The surface this binder covers is made mostly of loops. Two of them, near the target's N-terminus, carry pairs of cysteines, and beside them lie short stretches of strand and a loop of charged residues. The target is a ChsH2 C-terminal OB-fold domain-containing protein from Bacillales, and the sequence here may be just one domain of it.

Target sequence: MKVYQCAHCEYASVSSKYRCPSCGTGSLQEQEVSSKGSVYSYTDIHIAPAEFAHLAPYTVVLVQLDEAKVKVTVRMNSEVSIGDAVDLDHVENGAYVYTK

The binder is an antibody Fv, with a heavy chain (HC) and a light chain (LC).

Starting design: VH: EVQLQQSGAELVKAGASVKLSCPASGLTSTLGFTHWVKQRPEQGLEWIGRIQPRNGDTKFDPKFQGKATITADTSSNTAYLQLSSLTSEDTAVYYCARIEEHYFDYWGQGTTLTVSS VL: DIQMTQSSSSFSVSLGDRVTITCKATEDVDGGLAWYQQKPGSAPRLLISGASNLQTGVPSRFSGSGSGKDYTLSITSLQTEDVATYYCQQMYSDILTFGGGTKLEIK

Backbone model:
Amino acid sequence: MKVYQCAHCEYASVSSKYRCPSCGTGSLQEQEVSSKGSVYSYTDIHIAPAEFAHLAPYTVVLVQLDEAKVKVTVRMNSEVSIGDAVDLDHVENGAYVYTK
Amino acid sequence: EVQLQQSGAELVKAGASVKLSCPASGLTSTLGFTHWVKQRPEQGLEWIGRIQPRNGDTKFDPKFQGKATITADTSSNTAYLQLSSLTSEDTAVYYCARIEEHYFDYWGQGTTLTVSS
Amino acid sequence: DIQMTQSSSSFSVSLGDRVTITCKATEDVDGGLAWYQQKPGSAPRLLISGASNLQTGVPSRFSGSGSGKDYTLSITSLQTEDVATYYCQQMYSDILTFGGGTKLEIK
């Protein structure tokens, strides 16, 4: 999984930043990290926007990555609990789909 | 809390090499960096460079290219600074430092290196 | 590399004074600037992050300001324990640089 890492500190983000919010550097670089993580929070989606309506019901999960202080929004099709160990299963139409 | 416990003072002959250590405890992430800073007697602070221990990635101030080598051992959470071809200009206190929340918020106590002729 | 200049290497000061220490960068560092205090025999201590953010445990008589290339550290009502050397540092670039330091000495 690609993140944008600060060149000086542990800060990382899934989105590109003009500056590191931790140390103020304008120097961020791409880095690969493990997709493994744990469930931080989740929301069950029963009624989705029109373009995703055919996928409902599903769960939108905020995953805390193991290797970085980064949270990633993913989709899961199984029941989850906070703290569950999870990993990337596949990418579908640009969305990360995770499983236990 | 992060603690950086640097190795003890060194007295080394000119022309030799030395390896200074910075064991760390209390680290909260594998993506952090250990930085090294030089301070000659009664002079200012100079950034030497830094390493990301996870992948061994280093960056140096150009004036330390060829003088300094930075390595890390993730199993012991220890960073190292190696200085080669020592001269009297290498006589200094060497600090390791980390950015955990803001800027250099954690520093080691410093290692005094004395280079004798 | 971005060079950091502290125009005064030392100040003679009196207890209770307001002291202003300046730091100038050769390029815009956009607030990516810190101030450190160092006493003899000790490692530097972070006082101010992001040009103006006071660190926990630092007395409120310390403040930082500035933008672009020009930054200041201010100490109001100087105390005995404030006698030290002060360094600015930019972290905007991949190559980090410190100012030359400003030493405060009691008259």

Numbering runs sequentially along each chain and follows no antibody scheme. Binder residues always carry HC or LC, and unprefixed residues belong to the target. All structures and binding effects here are computed, and none has been tested by experiment.

At the outset, the HC loops cover the stretch from Gln5 to Glu10 and reach Gln31, Glu67 and Lys69. The LC lies along Arg19 to Ser27, and both chains meet at His8 and Cys23. Each trial makes one change to the reference, meaning the best design so far, which is initially the starting design.

In the first trial, LC G32E is predicted to compromise binding. LC Gly32, in CDR-L1, only grazes Arg19. A glutamate might seem a natural partner for that arginine, but the variant yields no reliable model of the complex, so its contacts cannot be read. Glycine may suit this spot because it takes up so little room. The change is dropped.

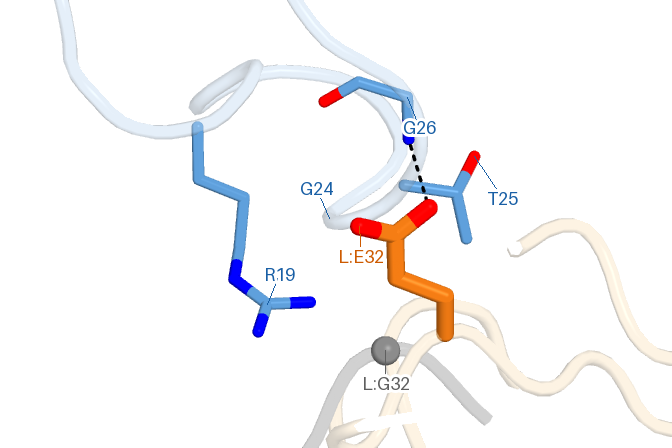
LC G32E beside target Arg19 and Gly24 to Gly26, with the old side chain gray, the new one orange and the target's residues blue. Here and below, any dashes link polar atoms that lie close in one sampled model; the text follows the consensus of the predictions, so the two can differ.

The HC F33Y variant is expected to associate with the target about as readily as the reference. HC Phe33, in CDR-H1, rests against Gln5, Ala7, His8 and Cys9. Tyrosine keeps all of this and adds a hydrogen bond to the backbone of Cys6. A hydroxyl must give up water to make such a bond, which may be why it brings no clear gain. Phenylalanine stays.

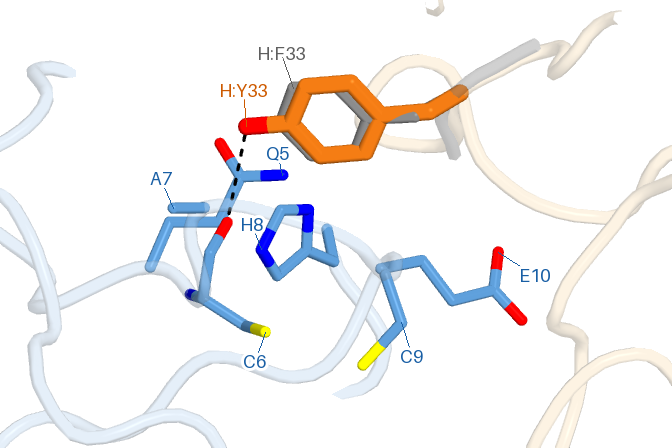
HC F33Y with target residues Gln5 through Glu10.

The next trial builds HC L31F from the reference, and it is the stronger predicted binder. HC Leu31, in CDR-H1, lies against Gln5, Glu10, Val33 and Ala68, and its backbone hydrogen-bonds to Gln5. Phenylalanine gives up Gln5 and Val33, keeps Glu10 and Ala68, and spreads onto Asp66, Glu67 and Lys69. Even charged residues have nonpolar carbons, and a broad ring plausibly covers them better than leucine does.

The neighbors adjust as well. HC Ser29 trades packing against Glu10 for a hydrogen bond to it, and HC Arg54 gains a bond to the Asp66 backbone, while HC Thr30 loses its bond to the Glu67 backbone and HC Gln52 its bond to Gln5. This variant becomes the reference.

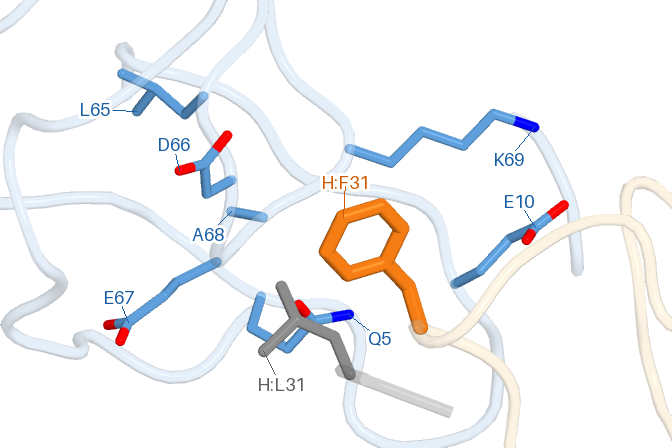
HC L31F with target Gln5, Glu10 and the Leu65 to Lys69 segment.

By the calculations, LC Y92I appears to compromise binding severely. LC Tyr92, in CDR-L3, hydrogen-bonds to Tyr18, lies against Gly26, and uses its backbone to bond with Thr25 and Gly26. With isoleucine, no trustworthy bound arrangement emerges. A branched side chain could in principle keep the backbone bonds, so the likelier loss is the flat ring, a shape well suited to lying over a glycine. Tyrosine is retained.

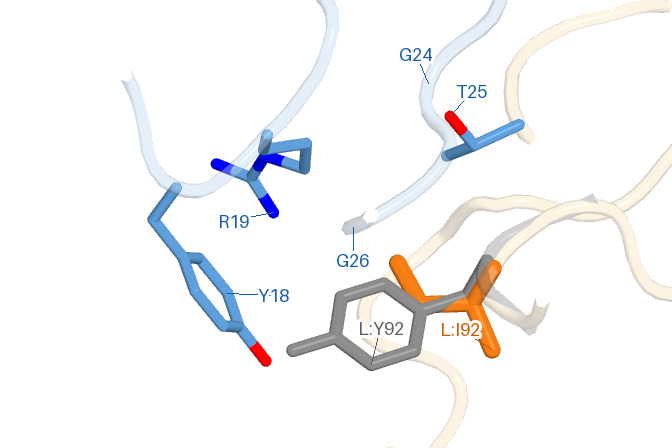
LC Y92I near target Tyr18, Arg19 and Gly24 to Gly26.

With HC E100R, the binder is predicted to associate less readily than the reference. HC Glu100, in CDR-H3, sits close to Glu10, so reversing its charge looks attractive. Yet the arginine forms no salt bridge with Glu10 and merely brushes Cys9 and Ser22. Elsewhere, HC Gln52 gains a hydrogen bond to Gln31 and LC Tyr92 comes away from Gly26. Removing a like-charge pair is evidently not enough here, and the glutamate stays.

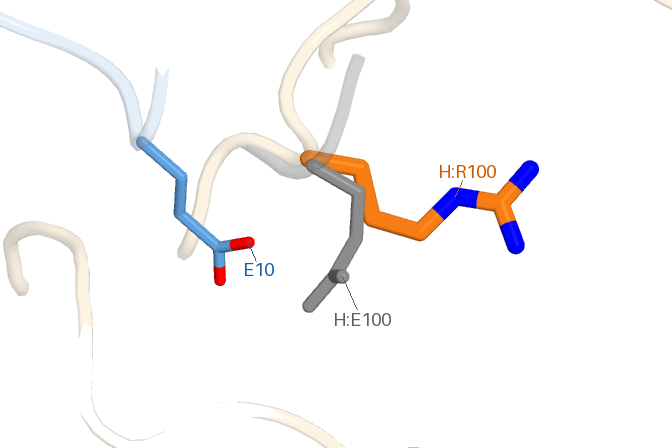
HC E100R and target Glu10.

The LC L96Q variant, made from the reference, is by far the weaker binder in the modeling. LC Leu96, in CDR-L3, presses against His8, which HC His35 and HC Ile99 also flank in the starting complex. The glutamine variant cannot be placed on the target with confidence. A polar amide probably makes a poor substitute for a hydrophobic wall beside the histidine ring, and the change is discarded.

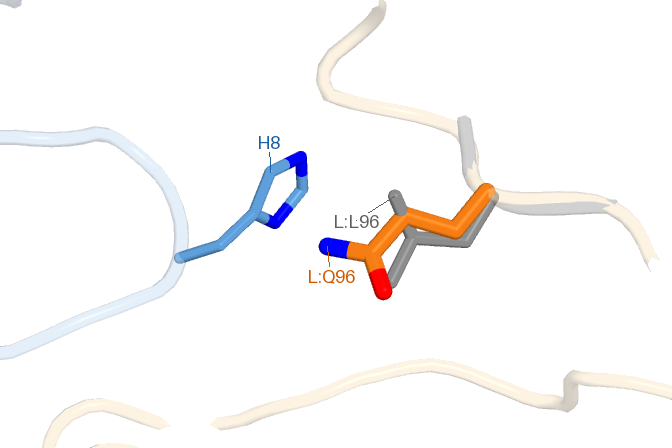
LC L96Q and target His8, with the variant laid onto the earlier design's pose.

LC D30W appears to be neutral for predicted binding. LC Asp30, in CDR-L1, holds Arg19 through a salt bridge and a backbone hydrogen bond. Tryptophan keeps only the backbone bond, and LC Tyr92 loses its bond to Tyr18. That so different a side chain is tolerated suggests the salt bridge contributes little, as is common for ion pairs exposed to water. The reference is unchanged.

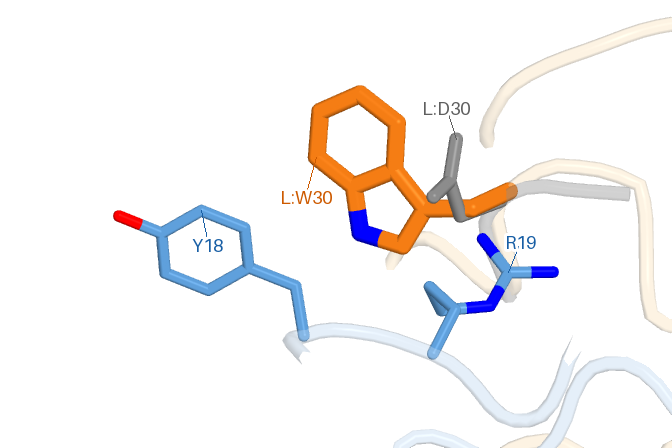
LC D30W beside target Tyr18 and Arg19.

The LC S93Q variant is modeled as associating about as readily as the reference. LC Ser93, in CDR-L3, hydrogen-bonds to His8 through its backbone, and glutamine does the same. LC Asp30 settles against Arg19, without evident benefit. A contact made by the main chain can survive a change of side chain, which likely explains the tie. Serine is kept.

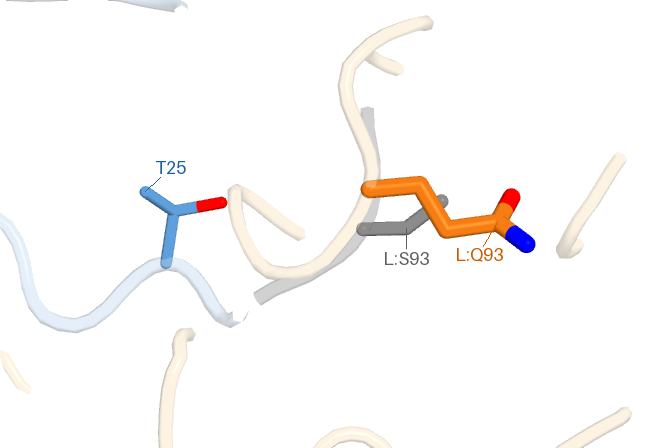
LC S93Q next to target Thr25.

Built from the reference, LC G32L is the weaker predicted binder. Where LC Gly32 scarcely reaches Arg19 and Gly24, leucine makes real contact with both. However, LC Tyr92 loses its hydrogen bonds to Tyr18 and Thr25 and its packing against Gly26. The added bulk seems to disturb a more valuable neighbor. Crowding would also fit the earlier glutamate result, and glycine remains.

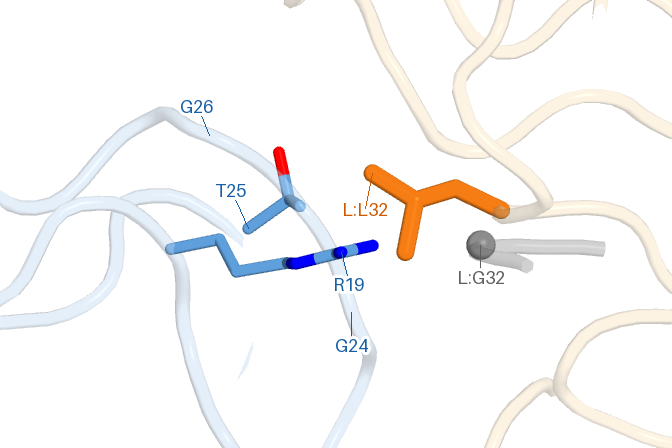
LC G32L with target Arg19, Gly24, Thr25 and Gly26.

In the models, HC G32S appears to boost binding. This glycine, in CDR-H1, makes only glancing contact with Glu10, whereas the serine hydrogen-bonds to it through its own backbone. HC Phe33 now extends onto Glu10, and HC Gln52 both rests against Gln5 and bonds to it. The losses are the bond from the HC Glu101 backbone to Ser22 and that from LC Tyr92 to Tyr18. Serine is less flexible than glycine and may steady the loop in a shape that fits the target. The change joins HC L31F in the reference.

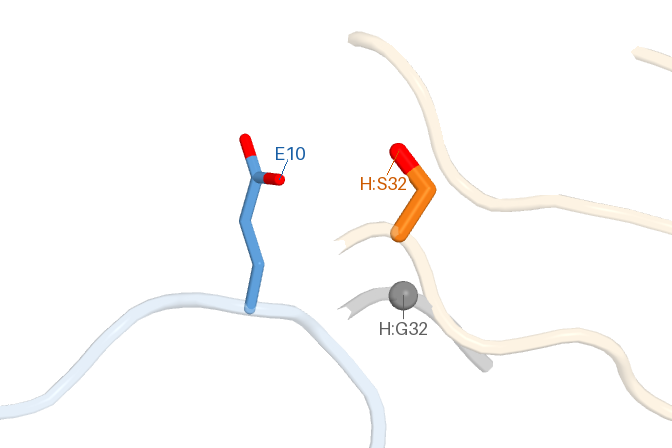
HC G32S beside target Glu10.

The HC D57S variant is expected to associate less readily than the reference. HC Asp57, in CDR-H2, is only just within reach of Gln31, and serine makes no lasting contact with the target. The other difference is a gain, a hydrogen bond from HC Tyr103 to the Cys23 backbone. These contacts do not explain the decline, and aspartate stays.

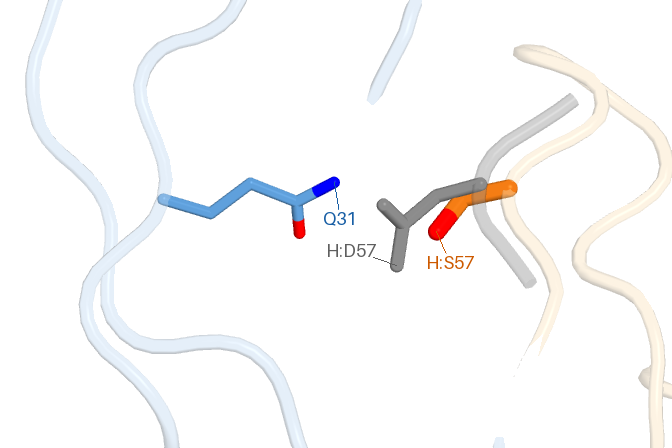
HC D57S and target Gln31.

Another trial derives HC Y103F from the reference, giving a much weaker binder by prediction. HC Tyr103, in CDR-H3, only skims Cys23 in the current reference. Phenylalanine sits more closely against it, while HC Ser32 loses its backbone bond to Glu10. The change removes just the hydroxyl, which bonds to the Cys23 backbone in some models, including the starting one. That group may matter, although the reference's contacts do not account for so large a drop. The variant is set aside.

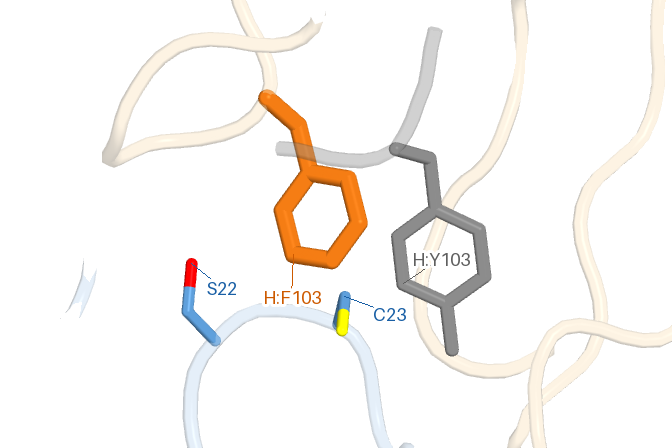
HC Y103F near target Ser22 and Cys23, with the old binder laid onto the new pose.

At the same position, HC Y103L is computed to compromise binding badly. Leucine has neither the ring nor the hydroxyl of the tyrosine beside Cys23, and the modeling finds no dependable way to seat this variant. Both replacements lack the hydroxyl, which supports a role for it, perhaps in organizing the binder's own loops. Tyrosine stays.

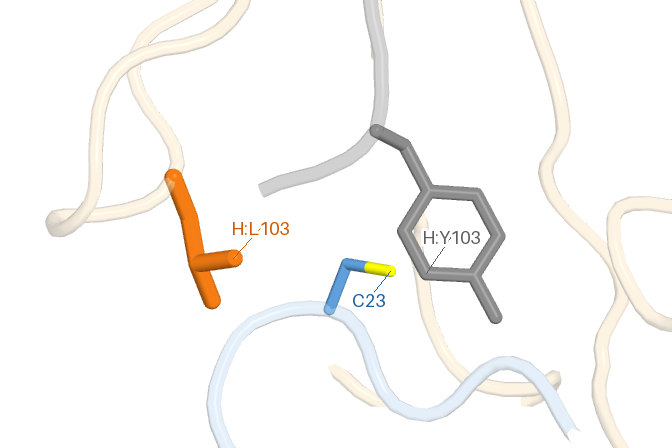
HC Y103L and target Cys23, with the variant laid onto the earlier design's pose.

The HC F33I variant should, by prediction, associate less readily than the reference. HC Phe33 now spans Gln5, Ala7, His8, Cys9 and Glu10, but isoleucine reaches only His8 and Cys9. HC Gln52 also loses its hold on Gln5, and HC Glu100 comes near the like-charged Glu10. New contacts from LC Tyr92 to Arg19 and from the LC Asp94 backbone to Ser27 do not compensate. Since tyrosine is tolerated here, the position seems to need the breadth of a ring. Phenylalanine is retained.

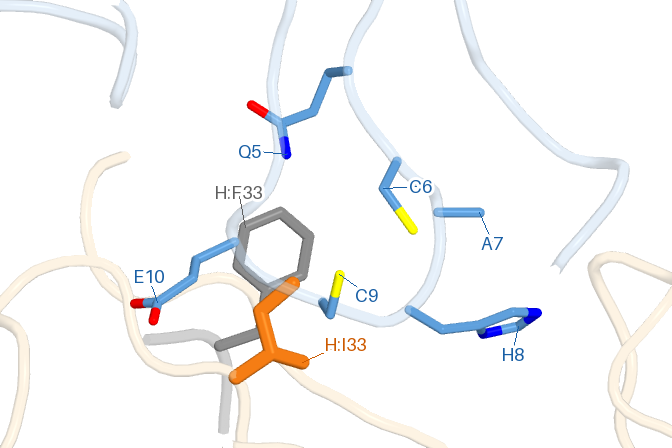
HC F33I with target Gln5, Cys6, Ala7, His8, Cys9 and Glu10.

HC D57Q is introduced into the reference, and the result is a far weaker predicted binder. Aspartate and glutamine alike make only marginal contact with Gln31, so the interface offers no explanation. Both glutamine and serine remove a negative charge, which might help support CDR-H2, but that is conjecture. The change is not kept.

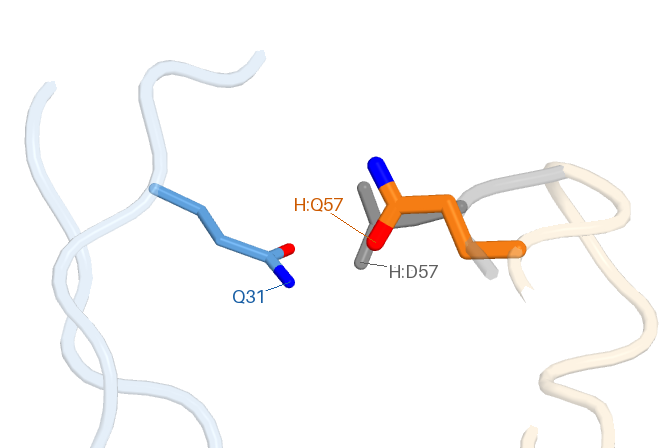
HC D57Q beside target Gln31.

According to the modeling, LC Y92W appears to strengthen binding. LC Tyr92 at this stage rests on Gly26, with backbone bonds to Thr25 and Gly26. Tryptophan preserves these and stretches its packing over Tyr18, Arg19 and Thr25. Its backbone also bonds to Ser27, as does that of LC Asp94, although HC Ser32 loses its backbone bond to Glu10. Set beside the isoleucine result, this suggests that the loop rewards a wide aromatic face. The variant becomes the reference.

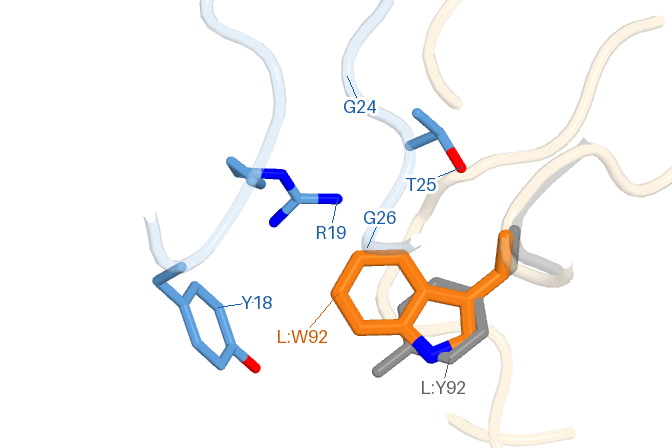
LC Y92W with target Tyr18, Arg19, Gly24, Thr25 and Gly26.

The HC F33E variant is predicted to associate far less readily than the reference. The ring covering Gln5 and Ala7 through Glu10 is gone, and no convincing complex is obtained. Glutamate probably costs that packing while also placing a negative charge near Glu10, which would explain why it fares worse than isoleucine did. The change is rejected.

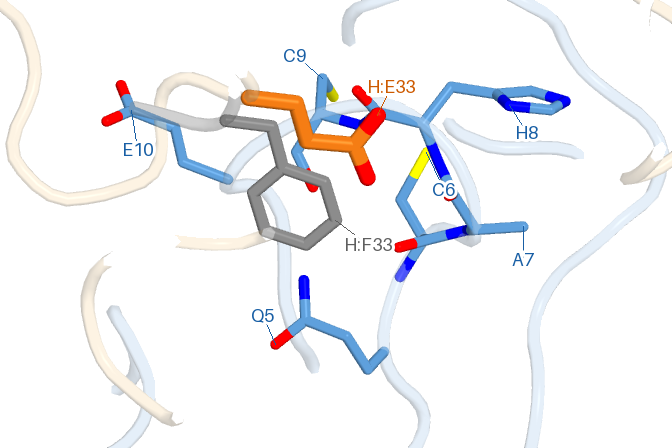
HC F33E and target Gln5 to Glu10, with the variant laid onto the earlier design's pose.

The HC E101D variant, built from the reference, is neither stronger nor weaker in predicted binding. HC Glu101, in CDR-H3, lightly brushes Ser22, and the shorter aspartate does likewise with the same charge. Little seems to depend on side-chain length here, and the reference stands.

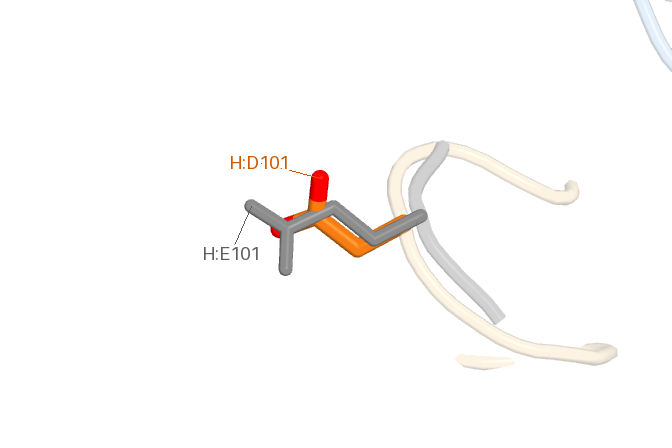
HC E101D, with no target residue close enough to be drawn.

The best design overall carries HC L31F/G32S and LC Y92W. It is predicted to bind far better than the starting design, and its interface is modeled with confidence.

Final design: VH: EVQLQQSGAELVKAGASVKLSCPASGLTSTFSFTHWVKQRPEQGLEWIGRIQPRNGDTKFDPKFQGKATITADTSSNTAYLQLSSLTSEDTAVYYCARIEEHYFDYWGQGTTLTVSS VL: DIQMTQSSSSFSVSLGDRVTITCKATEDVDGGLAWYQQKPGSAPRLLISGASNLQTGVPSRFSGSGSGKDYTLSITSLQTEDVATYYCQQMWSDILTFGGGTKLEIK

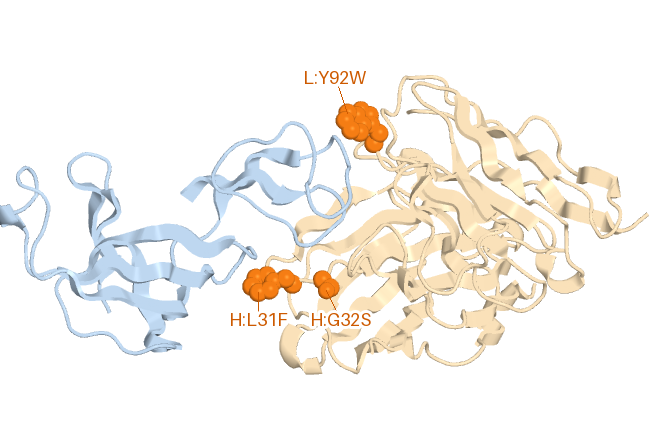
The whole final complex, with the target pale blue, the binder pale orange and the side chains that differ from the start as orange spheres.

For this target, the predictions favor aromatic rings laid across its loops. HC position 33 wants phenylalanine or tyrosine over Gln5 to Glu10. HC position 31 prefers phenylalanine to leucine against Glu10, Ala68 and Lys69, and LC position 92 does best with tryptophan across Tyr18, Arg19, Thr25 and Gly26. Serine is favored over glycine at HC position 32, where it hydrogen-bonds to Glu10 in the final model. His8 sits among HC Phe33, HC His35, HC Ile99, LC Met91 and LC Leu96, and the last of these is best left hydrophobic.

The models also favor keeping LC Gly32, HC Asp57 and HC Tyr103, however slight their contacts look. There is more freedom at LC positions 30 and 93, where backbone bonds persist through a change of side chain, and HC position 101 accepts either acidic residue. What the predictions discourage is replacing the rings at HC position 33 or LC position 92 with nonaromatic side chains, adding bulk at LC position 32, and counting on an opposite charge, such as arginine at HC position 100, simply because a possible partner lies nearby.